Target, a nucleotidyltransferase (possibly a single domain of one) from the FCB group of bacteria: MNHGLTSHNLEVIGGILGTLAPKITQVDLFGSRSTGNYRPNSDVDILLHGNLNQEEIDRLWTLFHESNLPLSVDITSYELTHYAPLKAHMDRVRKTLFTQQELLDFQAETSSDSDFDTFVKKTAKRVQGEDK

Starting binder, a 113-residue nanobody: QVQLQESGGGLVQAGGSLRLSCAASGNIFSLLAMGWYRQAPGKEREFVAAIRRYRPPRYADSVKGRFTISRDNAKNTVYLQMNSLKPEDTAVYYCASIYYGYWGQGTQVTVSS

The two are predicted to dock like this:
């Protein structure tokens, strides 16, 4: 997908969304960055799937506002969107940015040093892609 | 997908130094946590060092204080600086994408006494 986001942009976005990784089942783009009609300073229009309440959405807004990301991030919950024309538009243009497993990997990035040490020793013997 | 290519191995005398490089490509998630593993003949592959994006590096006890892992995110390259090398460090060294459990082809390090 040609969304125009740098690796650093994606790390900030993924890290913030990763704080709720068990509850977010998928992250899509649905604005100009999903269609390829973006400018360098275009907003990042994020569509979240999952069992999120409004308090959790509001917290994500706060985290993005407090971040040093130089782009405005708009967050919309797919399940909390009830206006049918908007939902139909989202379905037409949405493109997946992160899977739930990718968000869980971001959450694991913040694991304690002890948990991480255990994981890396265990990983020495694993078949590729079977565990995080 | 994930592609990892190690370089910098070779023959070195005990007490010497080597620097390994790993050229990596993949998506952002496959490159979040990178590391080095090693496998000596007849032994199982073992953890050497790892680096997460936002946390200090982690090391196996056997190399702590002698080896330093670092990364250059602009070049997607991971390094392992190996100092005070011992014959026990002789192994094939593999660059790893840690969360995905992928390894490169490996580079041989041989430490002579």

The site is largely helical and lies mostly between target residues F98 and R126, with S7, L10 and E11 nearby. It mixes acidic side chains, such as D105, E109 and D113, with hydrophobic ones, such as F106, F116, F119 and V120. Nanobody residues are numbered sequentially rather than by an antibody scheme.

Every structure and binding outcome here is computed, not measured. Each mutant is compared with the parent sequence, meaning the best design so far. The first parent is the starting binder, which the modelling cannot place reliably on the target.

## Mutant 1: I28V+Y54T

These substitutions shorten binder I28 in CDR1 and remove the ring of Y54 in CDR2, neither of which has dependable contacts. Predicted affinity after I28V+Y54T is essentially unchanged. The mutant's placement is also uncertain, and the parent sequence stays.

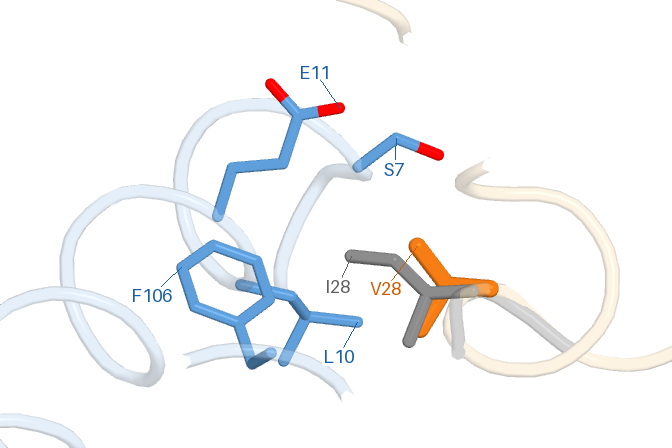
I28V near target S7, L10, E11 and F106, with the old side chain gray, the new one orange and target residues blue. Each close-up shows one of several predicted models, with close polar atoms joined by dashes; a bond that most other predictions lack is treated as absent in the text.

## Mutant 2: S30R

Binder S30, a small CDR1 residue with no established partner, becomes a long cation. Were the binder to take on S30R, the expected result would be no real change in binding. No clear binding mode emerges, so the substitution is set aside.

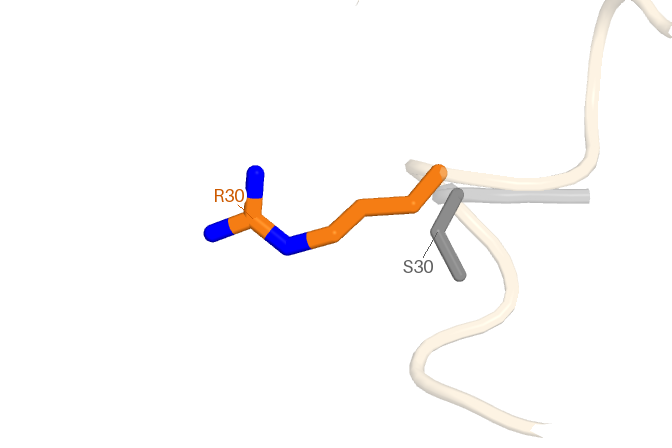
S30R, with no target residue close enough to draw.

## Mutant 3: R52K

In CDR2, binder R52, whose contacts are unknown, trades its guanidinium for an amine. For binding, R52K is predicted to be detrimental and is dropped. The charge is the same, so arginine's reach or richer hydrogen bonding may matter, though neither model is firm enough to show this.

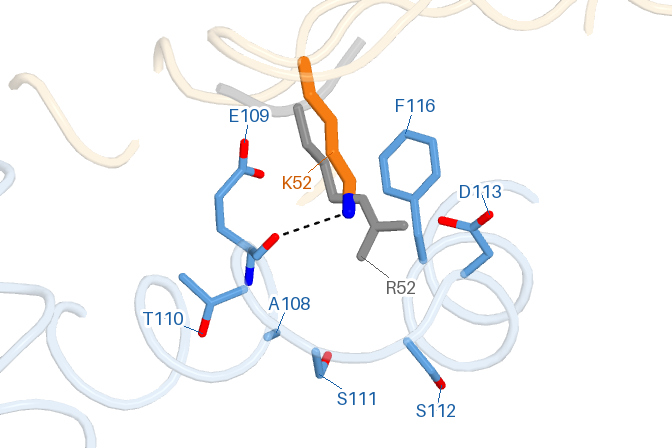
R52K beside target A108 through D113 and F116.

## Mutant 4: R55K

The same exchange comes at binder R55, also in CDR2 and without assignable contacts. If R55K is introduced, the computed verdict is no appreciable change. The complex remains ill defined, and the parent keeps its arginine.

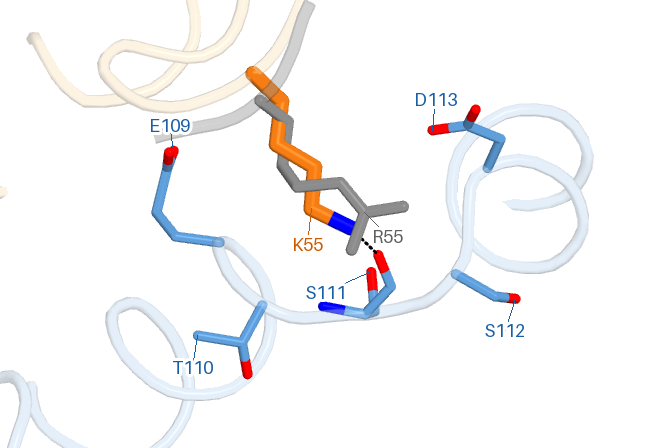
R55K beside target E109 through D113.

## Mutant 5: R58Y

Binder R58 in CDR2, with no known partner yet, exchanges its charge for an aromatic ring. Relative to the parent sequence, R58Y seems to leave predicted complex formation unaffected and is not kept. With both models uncertain, this says little about what a docked binder would need here.

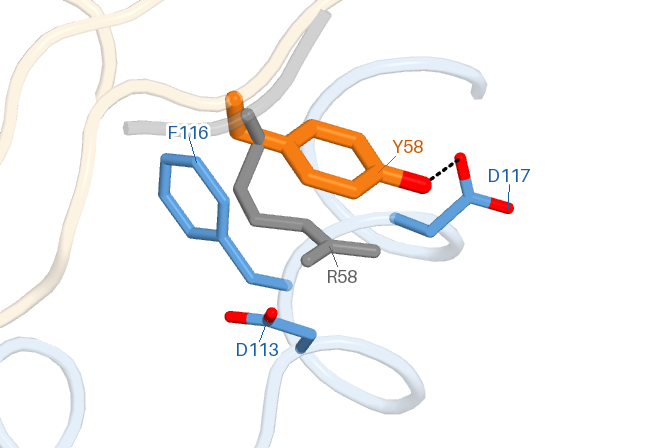
R58Y near target D113, F116 and D117.

## Mutant 6: Y54F

Binder Y54, still without defined contacts, loses only its hydroxyl. Modelled affinity after Y54F is about the same. The orientation stays unresolved, leaving the hydroxyl's role open, and tyrosine remains.

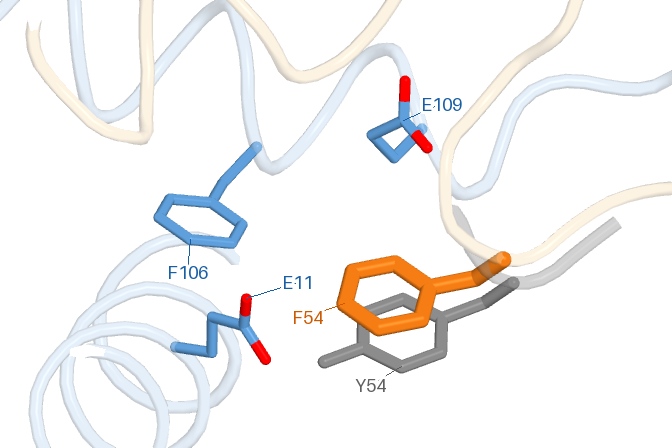
Y54F near target E11, F106 and E109.

## Mutant 7: G101K

Binder G101, a flexible CDR3 position with no known contacts, gains a positive side chain. With G101K, the expected result is little change in binding. The nanobody still finds no definite seat, and glycine is retained.

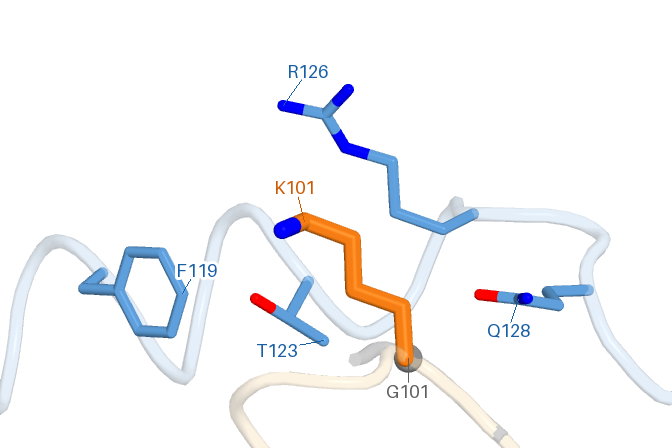
G101K near target F119, T123, R126 and Q128.

## Mutant 8: Y102M

Next door in CDR3, binder Y102, whose partners are likewise undetermined, becomes a flexible hydrophobic residue. For predicted binding, Y102M is neutral. It brings no trustworthy contacts and is not carried forward.

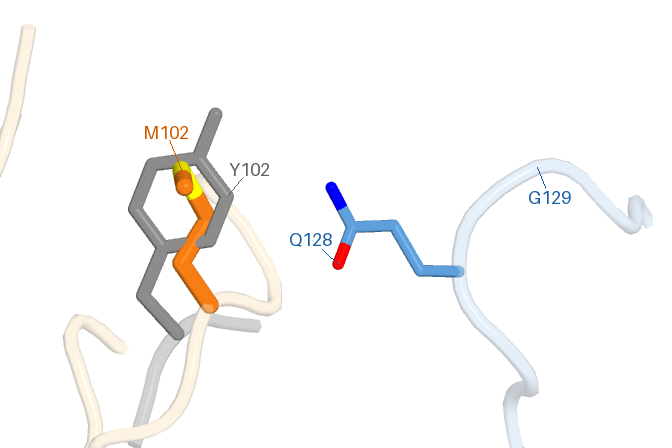
Y102M near target Q128 and G129.

## Mutant 9: A33K+Y54H

Binder A33 in CDR1 becomes long and charged, while Y54 becomes a smaller polar ring; neither has reliable contacts beforehand. If this pair is introduced, the predicted verdict is impairment, so the parent stays. The mutant has no dependable placement either. Earlier changes at 54 were tolerated, which casts some suspicion on the lysine, but neither substitution is tested alone.

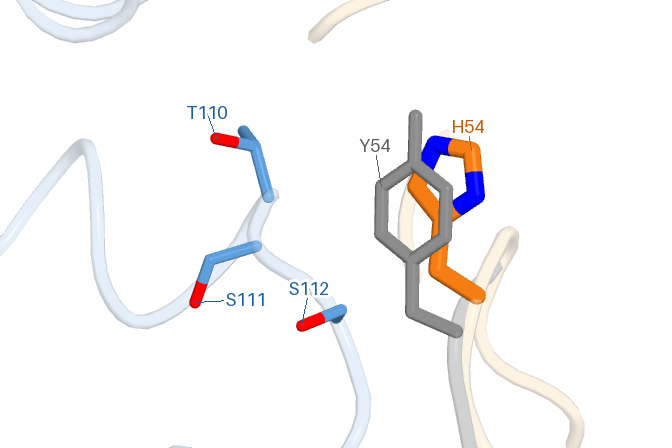
Y54H near target T110, S111 and S112, with the old binder superimposed on the new pose.

## Mutant 10: L32D

Binder L32 in CDR1, so far without identifiable partners, goes from hydrophobic to acidic. L32D seems to leave modelled complex formation much as it was and is set aside. A binder that is not yet docked may simply have little to lose.

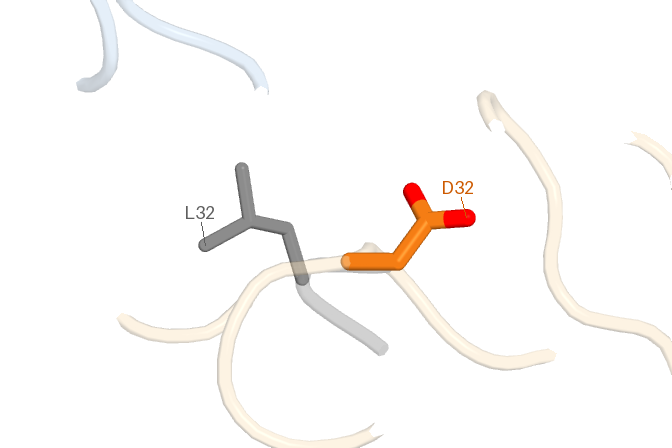
L32D, with the old binder superimposed on the new pose and no target residue close enough to draw.

## Mutant 11: G101D

Binder G101, with its contacts still undefined, now takes a negative charge. Predicted affinity after G101D is roughly unchanged. Neither charge at this position settles the complex, and the starting binder remains the parent sequence.

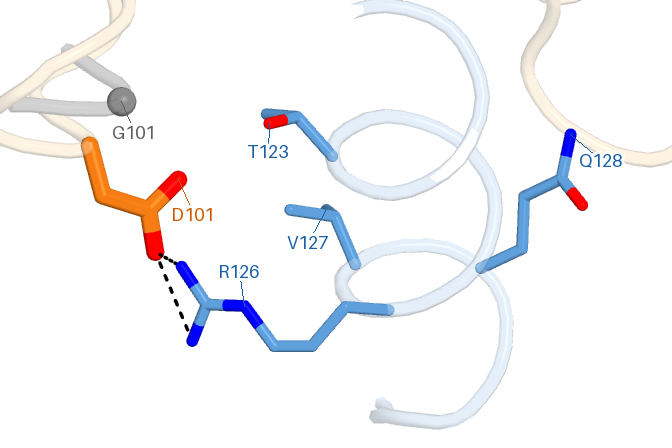
G101D near target T123, R126, V127 and Q128.

## Mutant 12: Y99R

Binder Y99 in CDR3, which has no established contacts, becomes arginine. Were the binder to take on Y99R, the predicted result would be an improvement in binding. A credible complex now appears, in which R99 forms a salt bridge with target E109 and packs against D105, A108 and F119. Arginine probably suits this mixed patch because its stem can rest on nonpolar atoms while its tip faces acids. This mutant becomes the parent sequence.

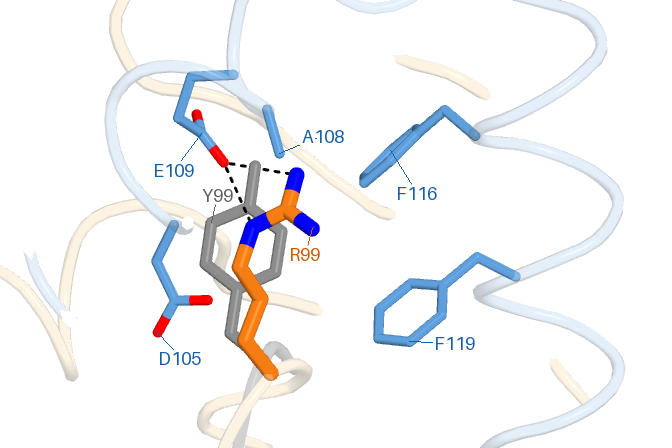
Y99R among target D105, A108, E109, F116 and F119.

## Mutant 13: Y100E

Binder Y100 in CDR3, which hydrogen-bonds to target D105, becomes glutamate. For binding, Y100E is predicted to be strongly detrimental. The defined binding mode disappears, plausibly because the new carboxylate is repelled by D105 and nearby E102. The parent is kept.

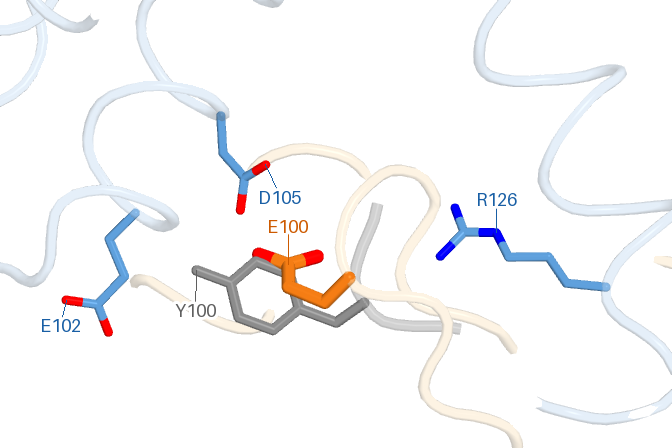
Y100E near target E102, D105 and R126.

## Mutant 14: L32F+Y100S

Binder L32, which lies against target F106 and E109, becomes aromatic, and Y100, hydrogen-bonded to D105, shrinks to serine. If L32F+Y100S is introduced, the computed verdict is a large improvement.

F32 keeps the leucine's partners and adds target D105, while S100 rests against Q101. Elsewhere, binder R52 gains a hydrogen bond to the backbone of target A108, and the Y54 backbone gains one to E109. Binder I98 shifts from target T123 to F116, Y37 leaves V120, and R99 loses its salt bridge with E109.

A broader ring at 32 and less bulk at 100 may let the nanobody seat more closely, but the credit cannot be divided. Both substitutions enter the parent sequence.

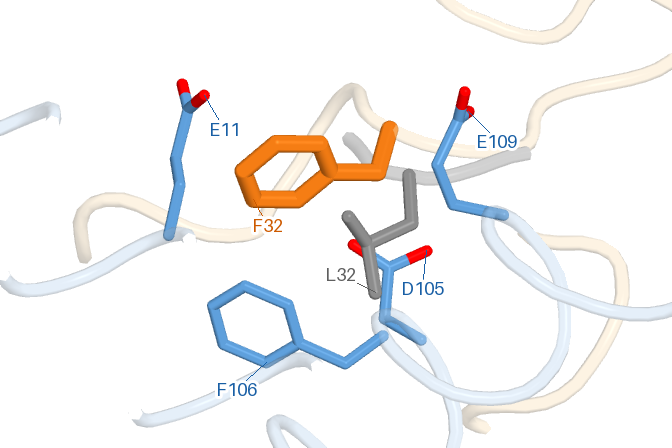
L32F beside target E11, D105, F106 and E109.

## Mutant 15: A50L

Binder A50 in CDR2, whose methyl meets target F116, grows into leucine. Relative to the parent sequence, A50L seems to strongly disfavor complex formation in the model. The nanobody can no longer be placed reliably. Leucine matches F116 chemically, so the likely problem is lack of room, and alanine stays.

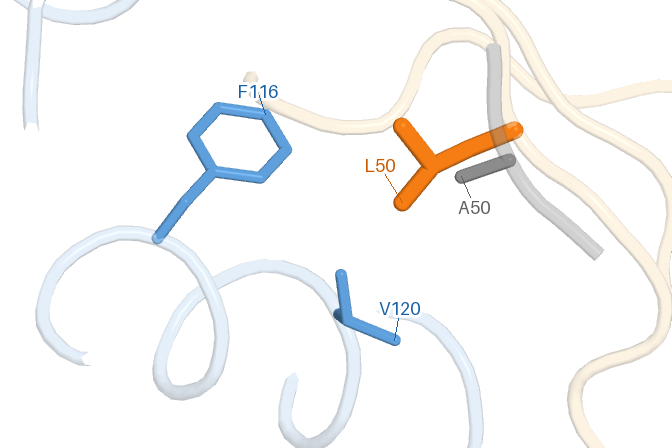
A50L beside target F116 and V120.

## Mutant 16: S97D

Binder S97 in CDR3, which only grazes target T123, becomes aspartate. Predicted affinity after S97D is greatly reduced, and the substitution is rejected. The model loses its defined arrangement, which so slight a contact does not explain. A charge here might disturb the loop or be costly to bury.

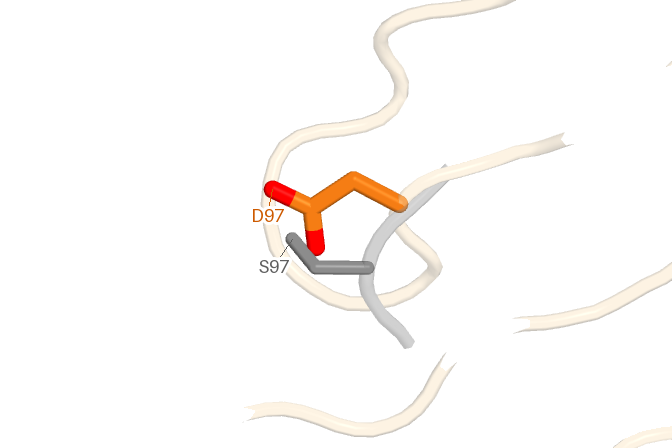
S97D, with no target residue close enough to draw.

## Mutant 17: S100H

Binder S100, resting against target Q101, becomes histidine. Were the binder to take on S100H, the expected result would be a large loss of binding. H100 hydrogen-bonds to target D105, but binder R55 loses its hydrogen bond to the S111 backbone. Binder I98 leaves F116 and now packs against T123, losing its backbone hydrogen bond to that residue.

The earlier Y100 also bonded to D105, with I98 against T123, so a ring at 100 may push CDR3 into a less favorable position. One new hydrogen bond need not repay losses elsewhere. Serine stays.

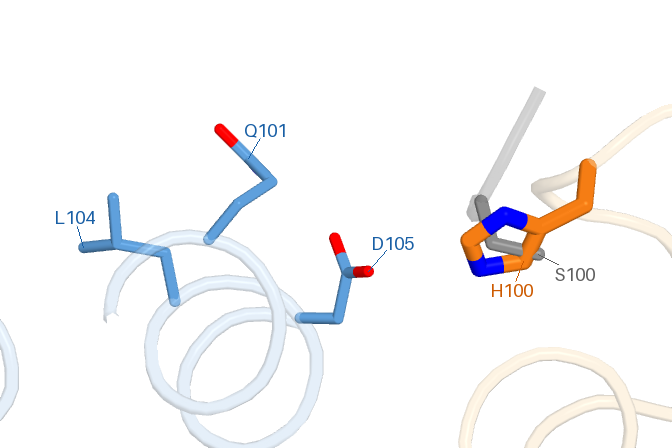
S100H near target Q101, L104 and D105.

## Mutant 18: A33P

Binder A33 in CDR1, which touches target F116, becomes proline. For binding, A33P is predicted to be beneficial. P33 keeps F116 and also reaches D105, A108 and E109. Binder R53 now packs against E109 and S100 against D105, although the Y54 backbone loses its hydrogen bond to E109. The compact ring probably fills space against the helix and may stiffen CDR1. The substitution is kept.

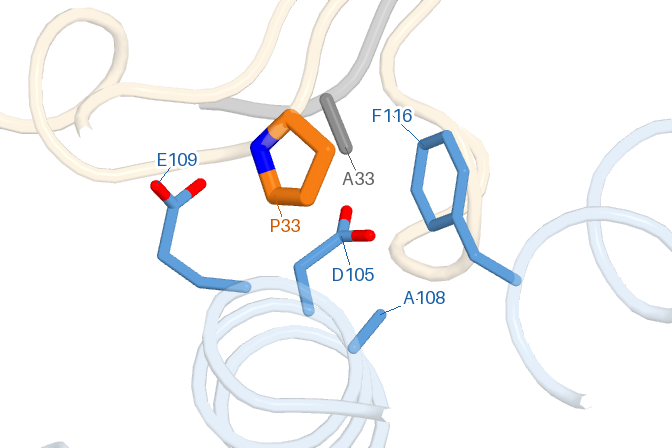
A33P among target D105, A108, E109 and F116.

## What the target wants

The best design carries L32F+A33P+Y99R+Y100S: QVQLQESGGGLVQAGGSLRLSCAASGNIFSLFPMGWYRQAPGKEREFVAAIRRYRPPRYADSVKGRFTISRDNAKNTVYLQMNSLKPEDTAVYYCASIRSGYWGQGTQVTVSS

It has a confidently modelled interface and is predicted to bind far better than the starting binder.

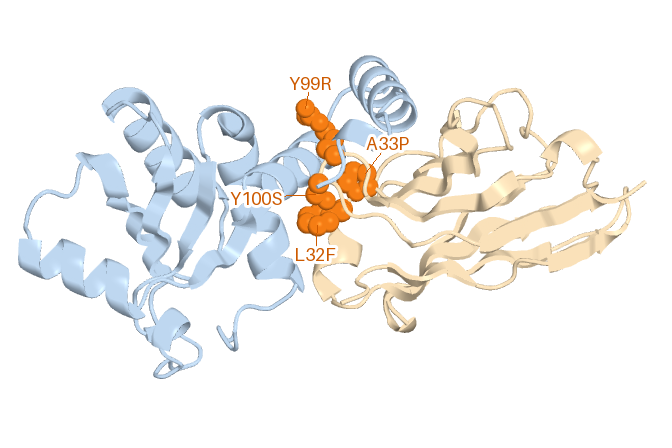
The whole final complex, with the target pale blue, the binder pale orange and side chains that differ from the start as orange spheres.

The predictions favor close nonpolar packing against the target's helices. Binder F32 lies against E102, D105 and F106, with compact P33 beside it and L31 against L10, E11 and F106. Binder I98 covers F116, F119 and V120, while small A50 meets F116. Framework residues Y37, F47 and W103 extend this contact across V120, T123 and A124.

Around that packing, the models favor arginines and hydrogen-bond donors. Binder R99 lies along L104, D105, A108 and F119 and hydrogen-bonds to Q107 and, through its backbone, D105, so its value seems to outlast its original salt bridge. Binder R52 and R55 pair with target D113, R53 with E11, and R58 with D117. Of these, only R52 has support from a substitution, since 55 and 58 were changed without effect before the binder docked and 53 was never varied. Position 100 appears to suit a small, uncharged polar residue, with serine hydrogen-bonding to D105 in the final model.

The predictions argue against added bulk at binder position 50, aspartate at 97, glutamate or histidine at 100, lysine at 52, and the A33K+Y54H pair. What they favor is positive charge facing the target's acids, with side chains small enough at the tight spots for the hydrophobic surfaces to meet.